Researcher: The target is the DUF91 domain-containing protein from a Candidatus Bathyarchaeota archaeon.

Target sequence: MREAVLANPSLIEEGFKPISFEKKVKPGFIDVYGVDSKGRLVVVELKRSPAGREAVLQLARYLESLKGEAGRKIRGILAAPGLRKGAQKMLEKLDMEYKHLDPKLCFETLRKWKHRKISDYFKKTAAD

Starting minibinder: SRARRQLEDDEFYLRLLIQRARRLIRYLVESGEVDEAAIRQLRELLEEIEETERRIRRYRRAARRARRQ

Backbone model:
Amino acid sequence: MREAVLANPSLIEEGFKPISFEKKVKPGFIDVYGVDSKGRLVVVELKRSPAGREAVLQLARYLESLKGEAGRKIRGILAAPGLRKGAQKMLEKLDMEYKHLDPKLCFETLRKWKHRKISDYFKKTAAD
Amino acid sequence: SRARRQLEDDEFYLRLLIQRARRLIRYLVESGEVDEAAIRQLRELLEEIEETERRIRRYRRAARRARRQ
Repeated sequence: MREAVLANPSLIEEGFKPISFEKKVKPGFIDVYGVDSKGRLVVVELKRSPAGREAVLQLARYLESLKGEAGRKIRGILAAPGLRKGAQKMLEKLDMEYKHLDPKLCFETLRKWKHRKISDYFKKTAAD
Repeated sequence: SRARRQLEDDEFYLRLLIQRARRLIRYLVESGEVDEAAIRQLRELLEEIEETERRIRRYRRAARRARRQ
């Protein structure tokens, strides 16, 4: 999923610009860190399967770790194919956002990106 | 462990909920206005705090029983 977002940042939202992938912070690693079209910082947690409460709180821990550093409003987005029971309520209580990220769309994005890279490779170098 | 992580997660969530409730109370006191939406939001936060505290107590009791086998 990180690779799909690298290939097409619009999978998160229009105008999203990633700054960093696997950004190290005190509680762990942020999957995707970037800026929205209004200049707000965005932290994205990516899940391949429906996200539960633990994923919401992992995202919340990242937001807390950045709270004093940024000096700006920071958005938290949980991107997953769905939400498990309790996750939606928790997102709402914590003012965090959900993005439905279709695994099929991620696969199609990566397939197109991989095909282009293979084509470029053959143009520049002999096939291995 | 899973149970330990669930307890730590709910303890963290509880802290976040309390922080949010404190900000809302401060807003209501300082504004001097009856903001019905903010009052509803505060009630909902307090309900979530109580529910979260109940989960934490259940996890702690379960952990205590496991140690006494």

Modeller: The structures and effects here are all computer predictions, with no binding measured.

Researcher: Is the Y13A/R20N/E44W/E51Q variant predicted to bind worse than the starting design?

Modeller: Yes, far worse, with no reliable placement on the target. On the binder's first helix, Tyr13 had packed against the target's Leu57, Met90 and Leu94, while Arg20 bonded to its Lys93 backbone and Asp95. On the second helix, Glu44 and Glu51 had paired with the target's Lys93 and Lys89. Any of these losses could matter.

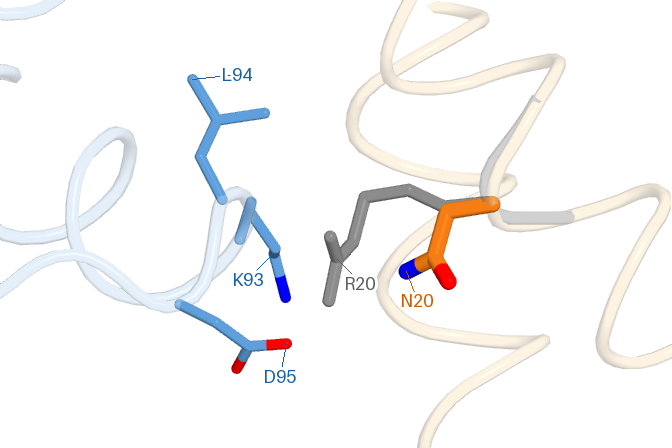
R20N laid onto the earlier pose near Lys93, Leu94 and Asp95, with the old side chain gray, the new one orange and target residues blue. Each close-up shows one of several predicted models, with close polar atoms joined by dashes; the discussion ignores those that don't recur across predictions.

Researcher: Would you expect F12R/R20P to loosen the binder's hold?

Modeller: Yes, the predicted hold loosens. Phe12 lay against the target's Ala60, Arg61 and Glu64. Arg12 keeps only Arg61, a like charge, and the binder's Asp9 loses its salt bridge to that residue. Pro20 only grazes the target's Lys93 and may also distort the helix.

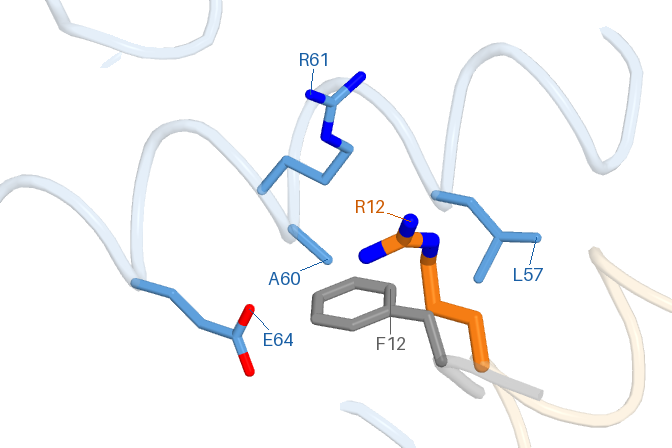
F12R beside the target's Leu57, Ala60, Arg61 and Glu64.

Researcher: What does R20E/E44D/E48Q/E51T do to the strength of the complex?

Modeller: It weakens the modelled complex greatly, leaving no dependable pose. The binder's three glutamates, which paired with the target's Lys89 and Lys93, are shortened or neutralized. Glu20 would also put an acid near the target's Asp95, so charge matching probably suffers on both helices.

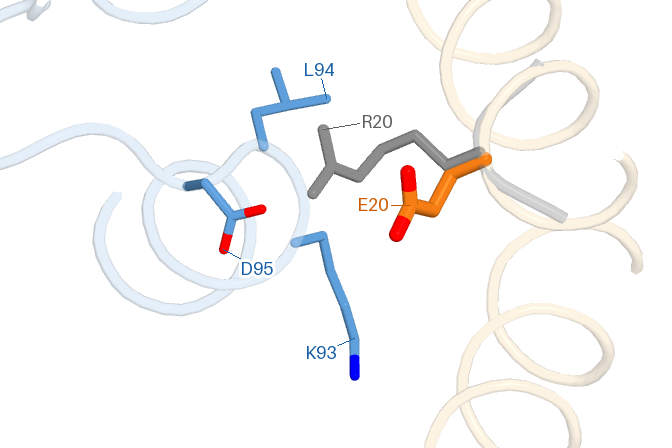
R20E laid onto the earlier pose near the target's Lys93, Leu94 and Asp95.

Researcher: Is L17A/R20L worse at binding?

Modeller: Yes, far worse in the prediction, and its position is uncertain. Leu17 only brushed the target's Lys93, which casts suspicion on losing Arg20, whose hydrogen bonding leucine cannot reproduce. Ala17 might also support the binder's fold less well.

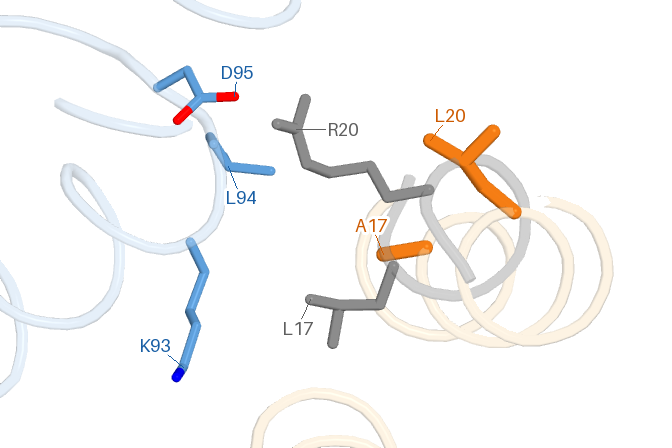
R20L and L17A laid onto the earlier pose near the target's Lys93, Leu94 and Asp95.

Researcher: Would you expect D10N/Q19N to loosen the hold?

Modeller: No, it tightens the predicted hold, and this becomes the working design. Asn10 hydrogen-bonds to the target's Arg53 where Asp10 made a salt bridge. Asn19 gives up Gln19's faint contact with the target's Glu64 and Lys67. Neither change obviously explains the gain.

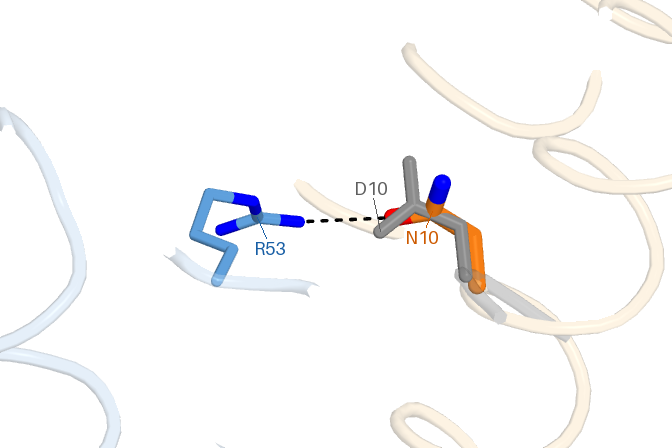
D10N beside the target's Arg53.

Researcher: What does F12Y/R15E/L24V/R67E do to the complex?

Modeller: It weakens it, by the prediction. Tyr12 rests on the target's Leu57 and Arg61, leaving Ala60 and Glu64, and the binder's Arg20 loses the target's Asp95. The other replaced positions make no lasting contact before or after, though they could act through charge or folding.

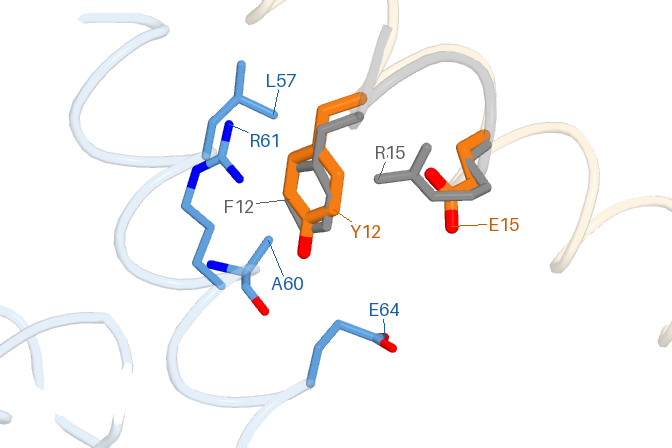
F12Y and R15E near the target's Leu57, Ala60, Arg61 and Glu64.

Researcher: Is R5S/R20Y/E44I/E48A worse at binding than the working design?

Modeller: Yes, it is predicted to be far worse, with no trustworthy pose. Arg5 hardly reached the target, but Arg20, Glu44 and Glu48 formed salt bridges with its Asp95, Lys93 and Lys89, respectively. Uncharged replacements can make none of these.

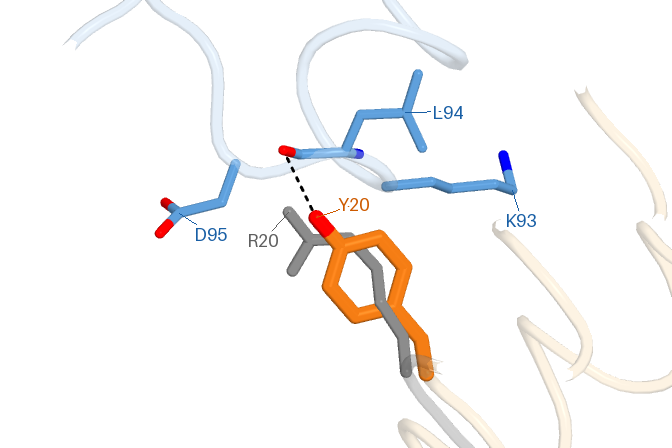
R20Y beside the target's Lys93, Leu94 and Asp95.

Researcher: Would you expect E8Y/N10D/L16I/E44Q to loosen the hold?

Modeller: Yes, the computed hold loosens sharply. Tyr8 gains packing and a backbone hydrogen bond with the target's Arg61, but Asp10 has no stable contact where Asn10 held its Arg53. Ile16 keeps the target's Leu94 while losing Glu64, and Gln44 reduces the Lys93 salt bridge to a hydrogen bond. These losses may add up.

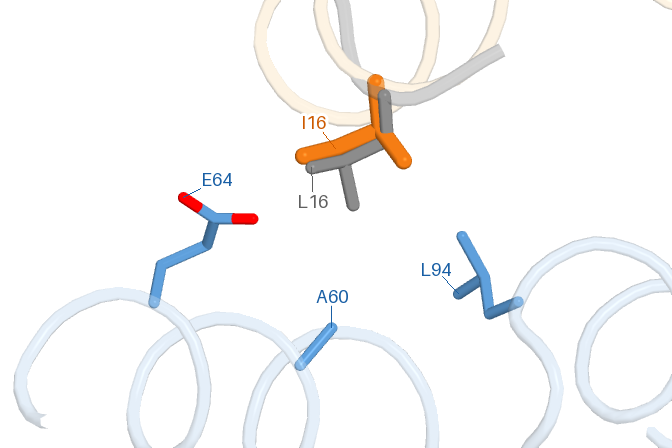
L16I near the target's Ala60, Glu64 and Leu94.

Researcher: What does R5A/F12Y do to the strength of the complex?

Modeller: Nothing notable is predicted, so the working design stays. Ala5 loses only a marginal contact with the target's Gln58. Tyr12 packs against the target's Leu57, Arg61 and Glu64 and hydrogen-bonds to Glu64, so tyrosine seems tolerable in this setting.

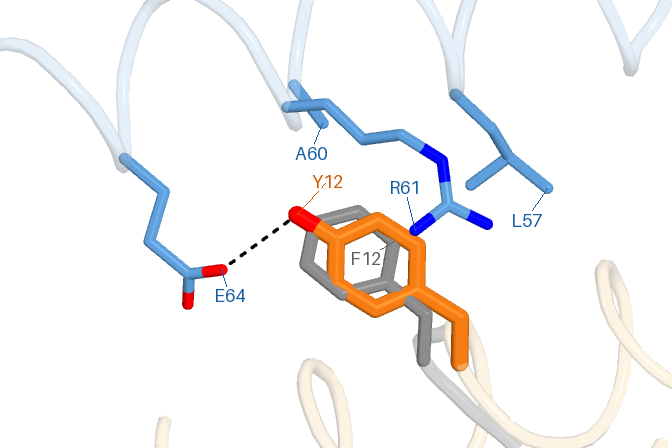
F12Y beside the target's Leu57, Ala60, Arg61 and Glu64.

Researcher: Is E48R/R55H worse at binding?

Modeller: Yes, far worse in the model. Arg48 still lies against the target's Lys89 and Lys93, but Glu48's salt bridge to Lys89 becomes a meeting of positive charges, the likeliest cause. His55 also sheds most of Arg55's contact with the target's Arg53.

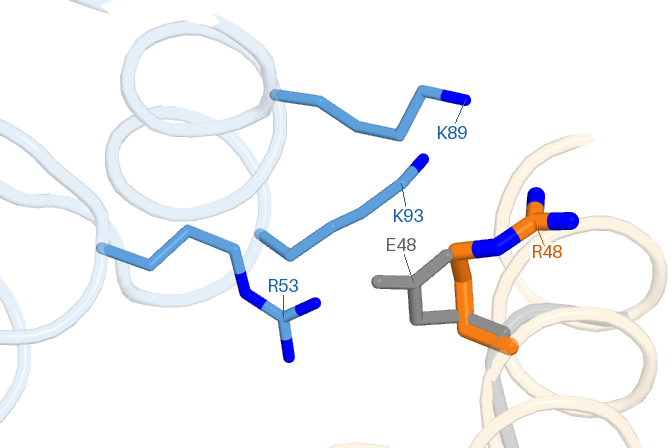
E48R with the target's Arg53, Lys89 and Lys93.

Researcher: Would you expect E8Q/D9S/L16F/E51K to loosen the hold?

Modeller: Yes, the predicted hold is much looser, and no pose is convincing. Glu8 was peripheral, but Asp9 and Glu51 paired with the target's Arg61 and Lys89. Serine drops one charge and lysine reverses the other. Phe16 might also crowd the spot where leucine met the target's Glu64 and Leu94.

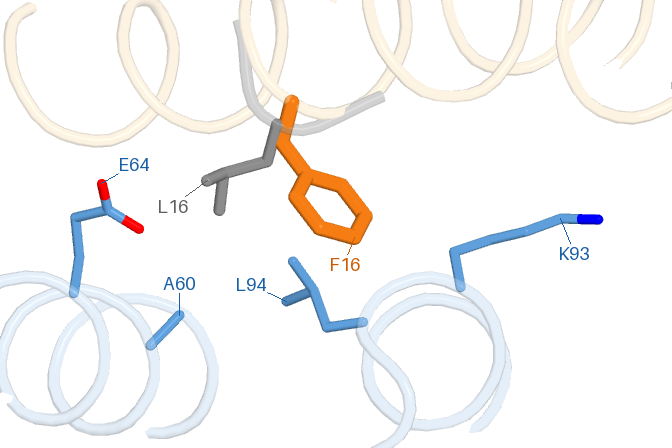
L16F near the target's Ala60, Glu64, Lys93 and Leu94.

Researcher: What does E11Q/R15W/N19R/Q41F do to the complex?

Modeller: It strengthens the predicted complex and becomes the working design. None of these positions had a lasting contact, and Gln11 still has none. Trp15 now packs against the target's Glu64, and Arg19 forms a salt bridge with it despite the nearby positive Lys67. On the binder's second helix, Phe41 and the unchanged Leu45 settle against the target's Lys93, whose long side chain offers a nonpolar surface. This broader interface may outweigh Arg20's lost contact with the target's Asp95, though no single replacement can take the credit.

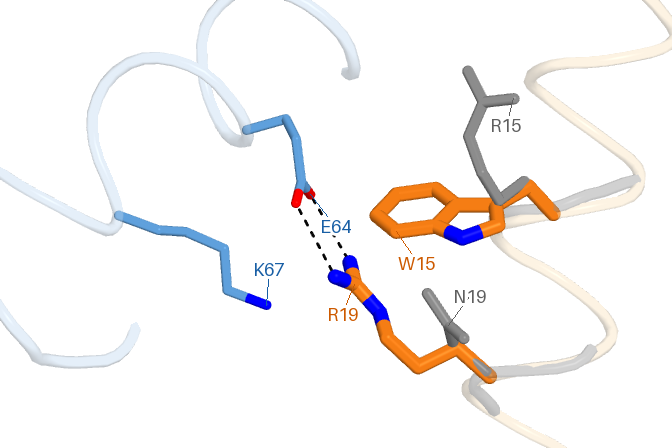
N19R and R15W beside the target's Glu64 and Lys67.

Researcher: Is R4E/E8Q worse at binding than this working design?

Modeller: No, they are predicted to be comparable, and it isn't carried forward. The binder's position 4 stays clear of the target, and Gln8 skims its Arg61 just as Glu8 did.

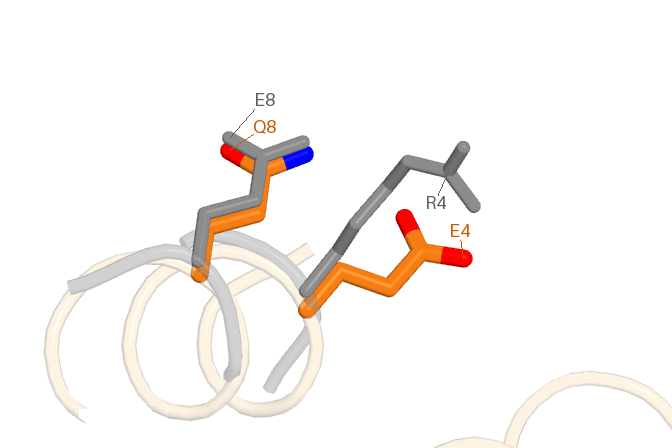
E8Q and R4E, with no target residue close enough to draw.

Researcher: Would you expect F12Y/W15Y to loosen the hold?

Modeller: Yes, considerably, according to the model. Tyr12 retains only the target's Arg61, and Tyr15 lacks tryptophan's contact with Glu64, so neither ring covers that residue. The binder's Asn10 and Arg55 also lose the target's Arg53. Since Tyr12 was tolerated earlier, its effect may depend on its neighbours.

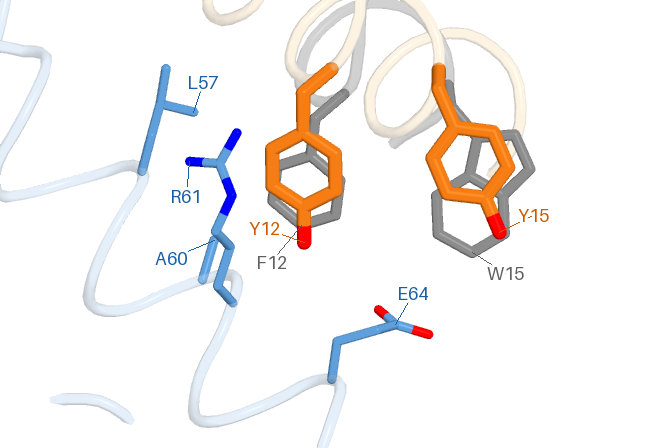
F12Y and W15Y near the target's Leu57, Ala60, Arg61 and Glu64.

Researcher: What does N10E/W15R do to the strength of the complex?

Modeller: Nothing notable in the prediction, so the working design stands. Glu10 turns the hydrogen bond with the target's Arg53 into a salt bridge, while Arg15 loses the Glu64 packing and sits near the target's positive Arg61. The effects may cancel, or both may be small.

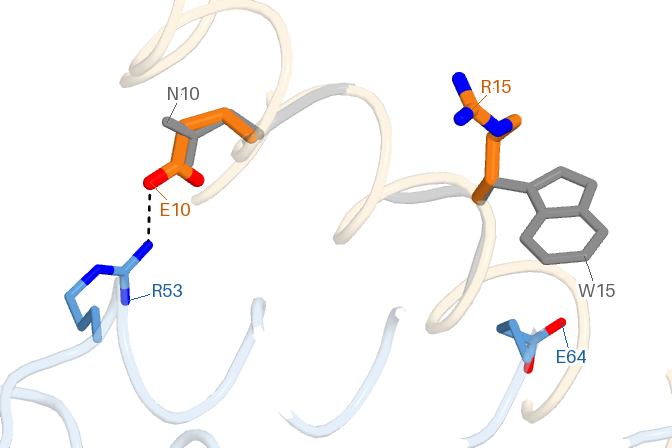
N10E and W15R near the target's Arg53 and Glu64.

Researcher: Is F41D/E44W worse at binding?

Modeller: Yes, it is predicted to be worse. The roles swap, with Asp41 taking the salt bridge to the target's Lys93 and Trp44 packing against Lys89 and Lys93. Although the binder's Arg20 regains the target's Asp95, both it and Leu45 lose their packing on Lys93. The binder's Asp9 also leaves the target's Leu57 and nears its acidic Glu54. Where the ring and the acid sit appears to matter.

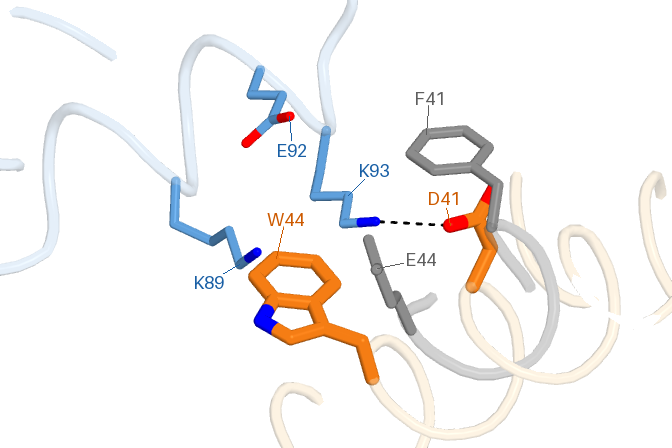
E44W and F41D near the target's Lys89, Glu92 and Lys93.

Researcher: Would you expect N10S/Y13R/R19K/E44W to loosen the hold?

Modeller: Yes, the predicted hold is far looser, without a credible pose. Arg13 would bring a charge to the target's nonpolar Leu57, Met90 and Leu94, where tyrosine lay, and Trp44 cannot form the Lys93 salt bridge. Ser10 and Lys19 also alter the partners of the target's Arg53 and Glu64, so the blame can't be assigned.

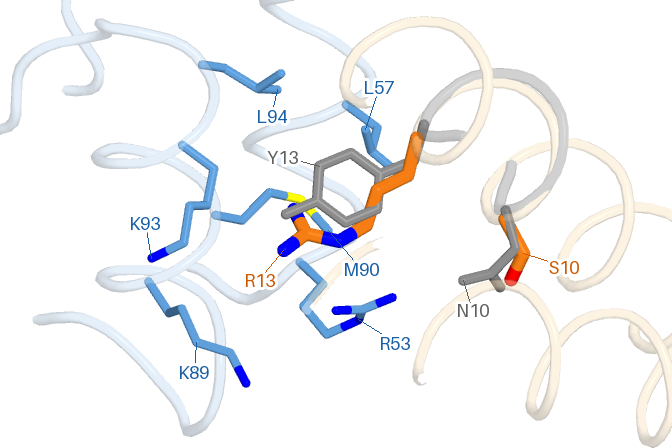
Y13R and N10S laid onto the earlier pose near the target's Arg53, Leu57, Met90 and Leu94.

Researcher: What does R4E/Q6K do to the complex?

Modeller: Nothing notable is predicted, and the working design is kept. Both positions lie near the start of the binder's first helix and make no lasting target contact with either side chain.

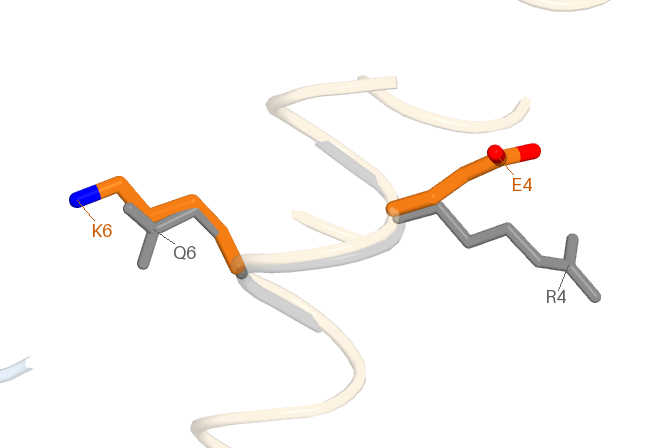
R4E and Q6K, with no target residue within drawing range.

Researcher: Is D9Q/E51W worse at binding?

Modeller: Yes, worse in the model. Gln9 packs against the target's Glu54 and Leu57 but lacks Asp9's salt bridge to Arg61. Trp51 makes no stable contact where Glu51 paired with the target's Lys89. Losing these charge pairs probably explains the drop.

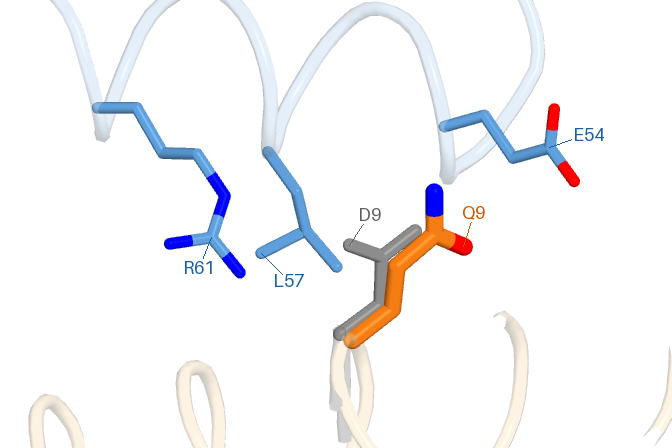
D9Q beside the target's Glu54, Leu57 and Arg61.

Researcher: Which design comes out best overall?

Modeller: The one carrying D10N/E11Q/R15W/Q19R/Q41F relative to the start. It is predicted to bind better than the starting design, with a confidently modelled interface.

Its sequence is: SRARRQLEDNQFYLWLLIRRARRLIRYLVESGEVDEAAIRFLRELLEEIEETERRIRRYRRAARRARRQ

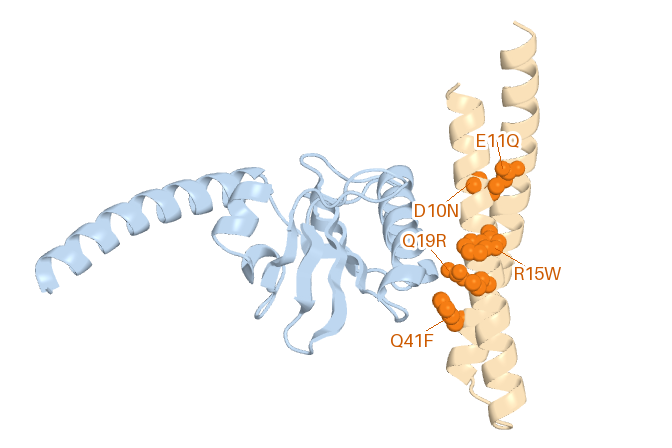
The final complex, with the target pale blue, the binder pale orange and side chains that differ from the start as orange spheres.

Researcher: What does this target want from a binder?

Modeller: The predictions favor nonpolar packing surrounded by matched charges, though replacements always came in groups, so individual roles are inferred. On the binder's first helix, that means Phe12 against the target's Ala60, Arg61 and Glu64, Tyr13 over Leu57, Met90 and Leu94, and Leu16 on Leu94. Every design replacing the binder's Arg20 fares worse, and its bond to the target's Lys93 backbone seems more important than its Asp95 salt bridge.

They also favor acids at binder positions 9, 44, 48 and 51, facing the target's Arg61, Lys93 and Lys89, and a polar partner for its Arg53 at position 10. The binder's Trp15, Arg19 and Phe41 together extend the interface around the target's Glu64 and Lys93, although Trp15 is not indispensable. Binder positions 4 to 6 appear tolerant. The changes to avoid are removing or reversing those acids, putting positive charge at positions 12 or 13, and shrinking Tyr13.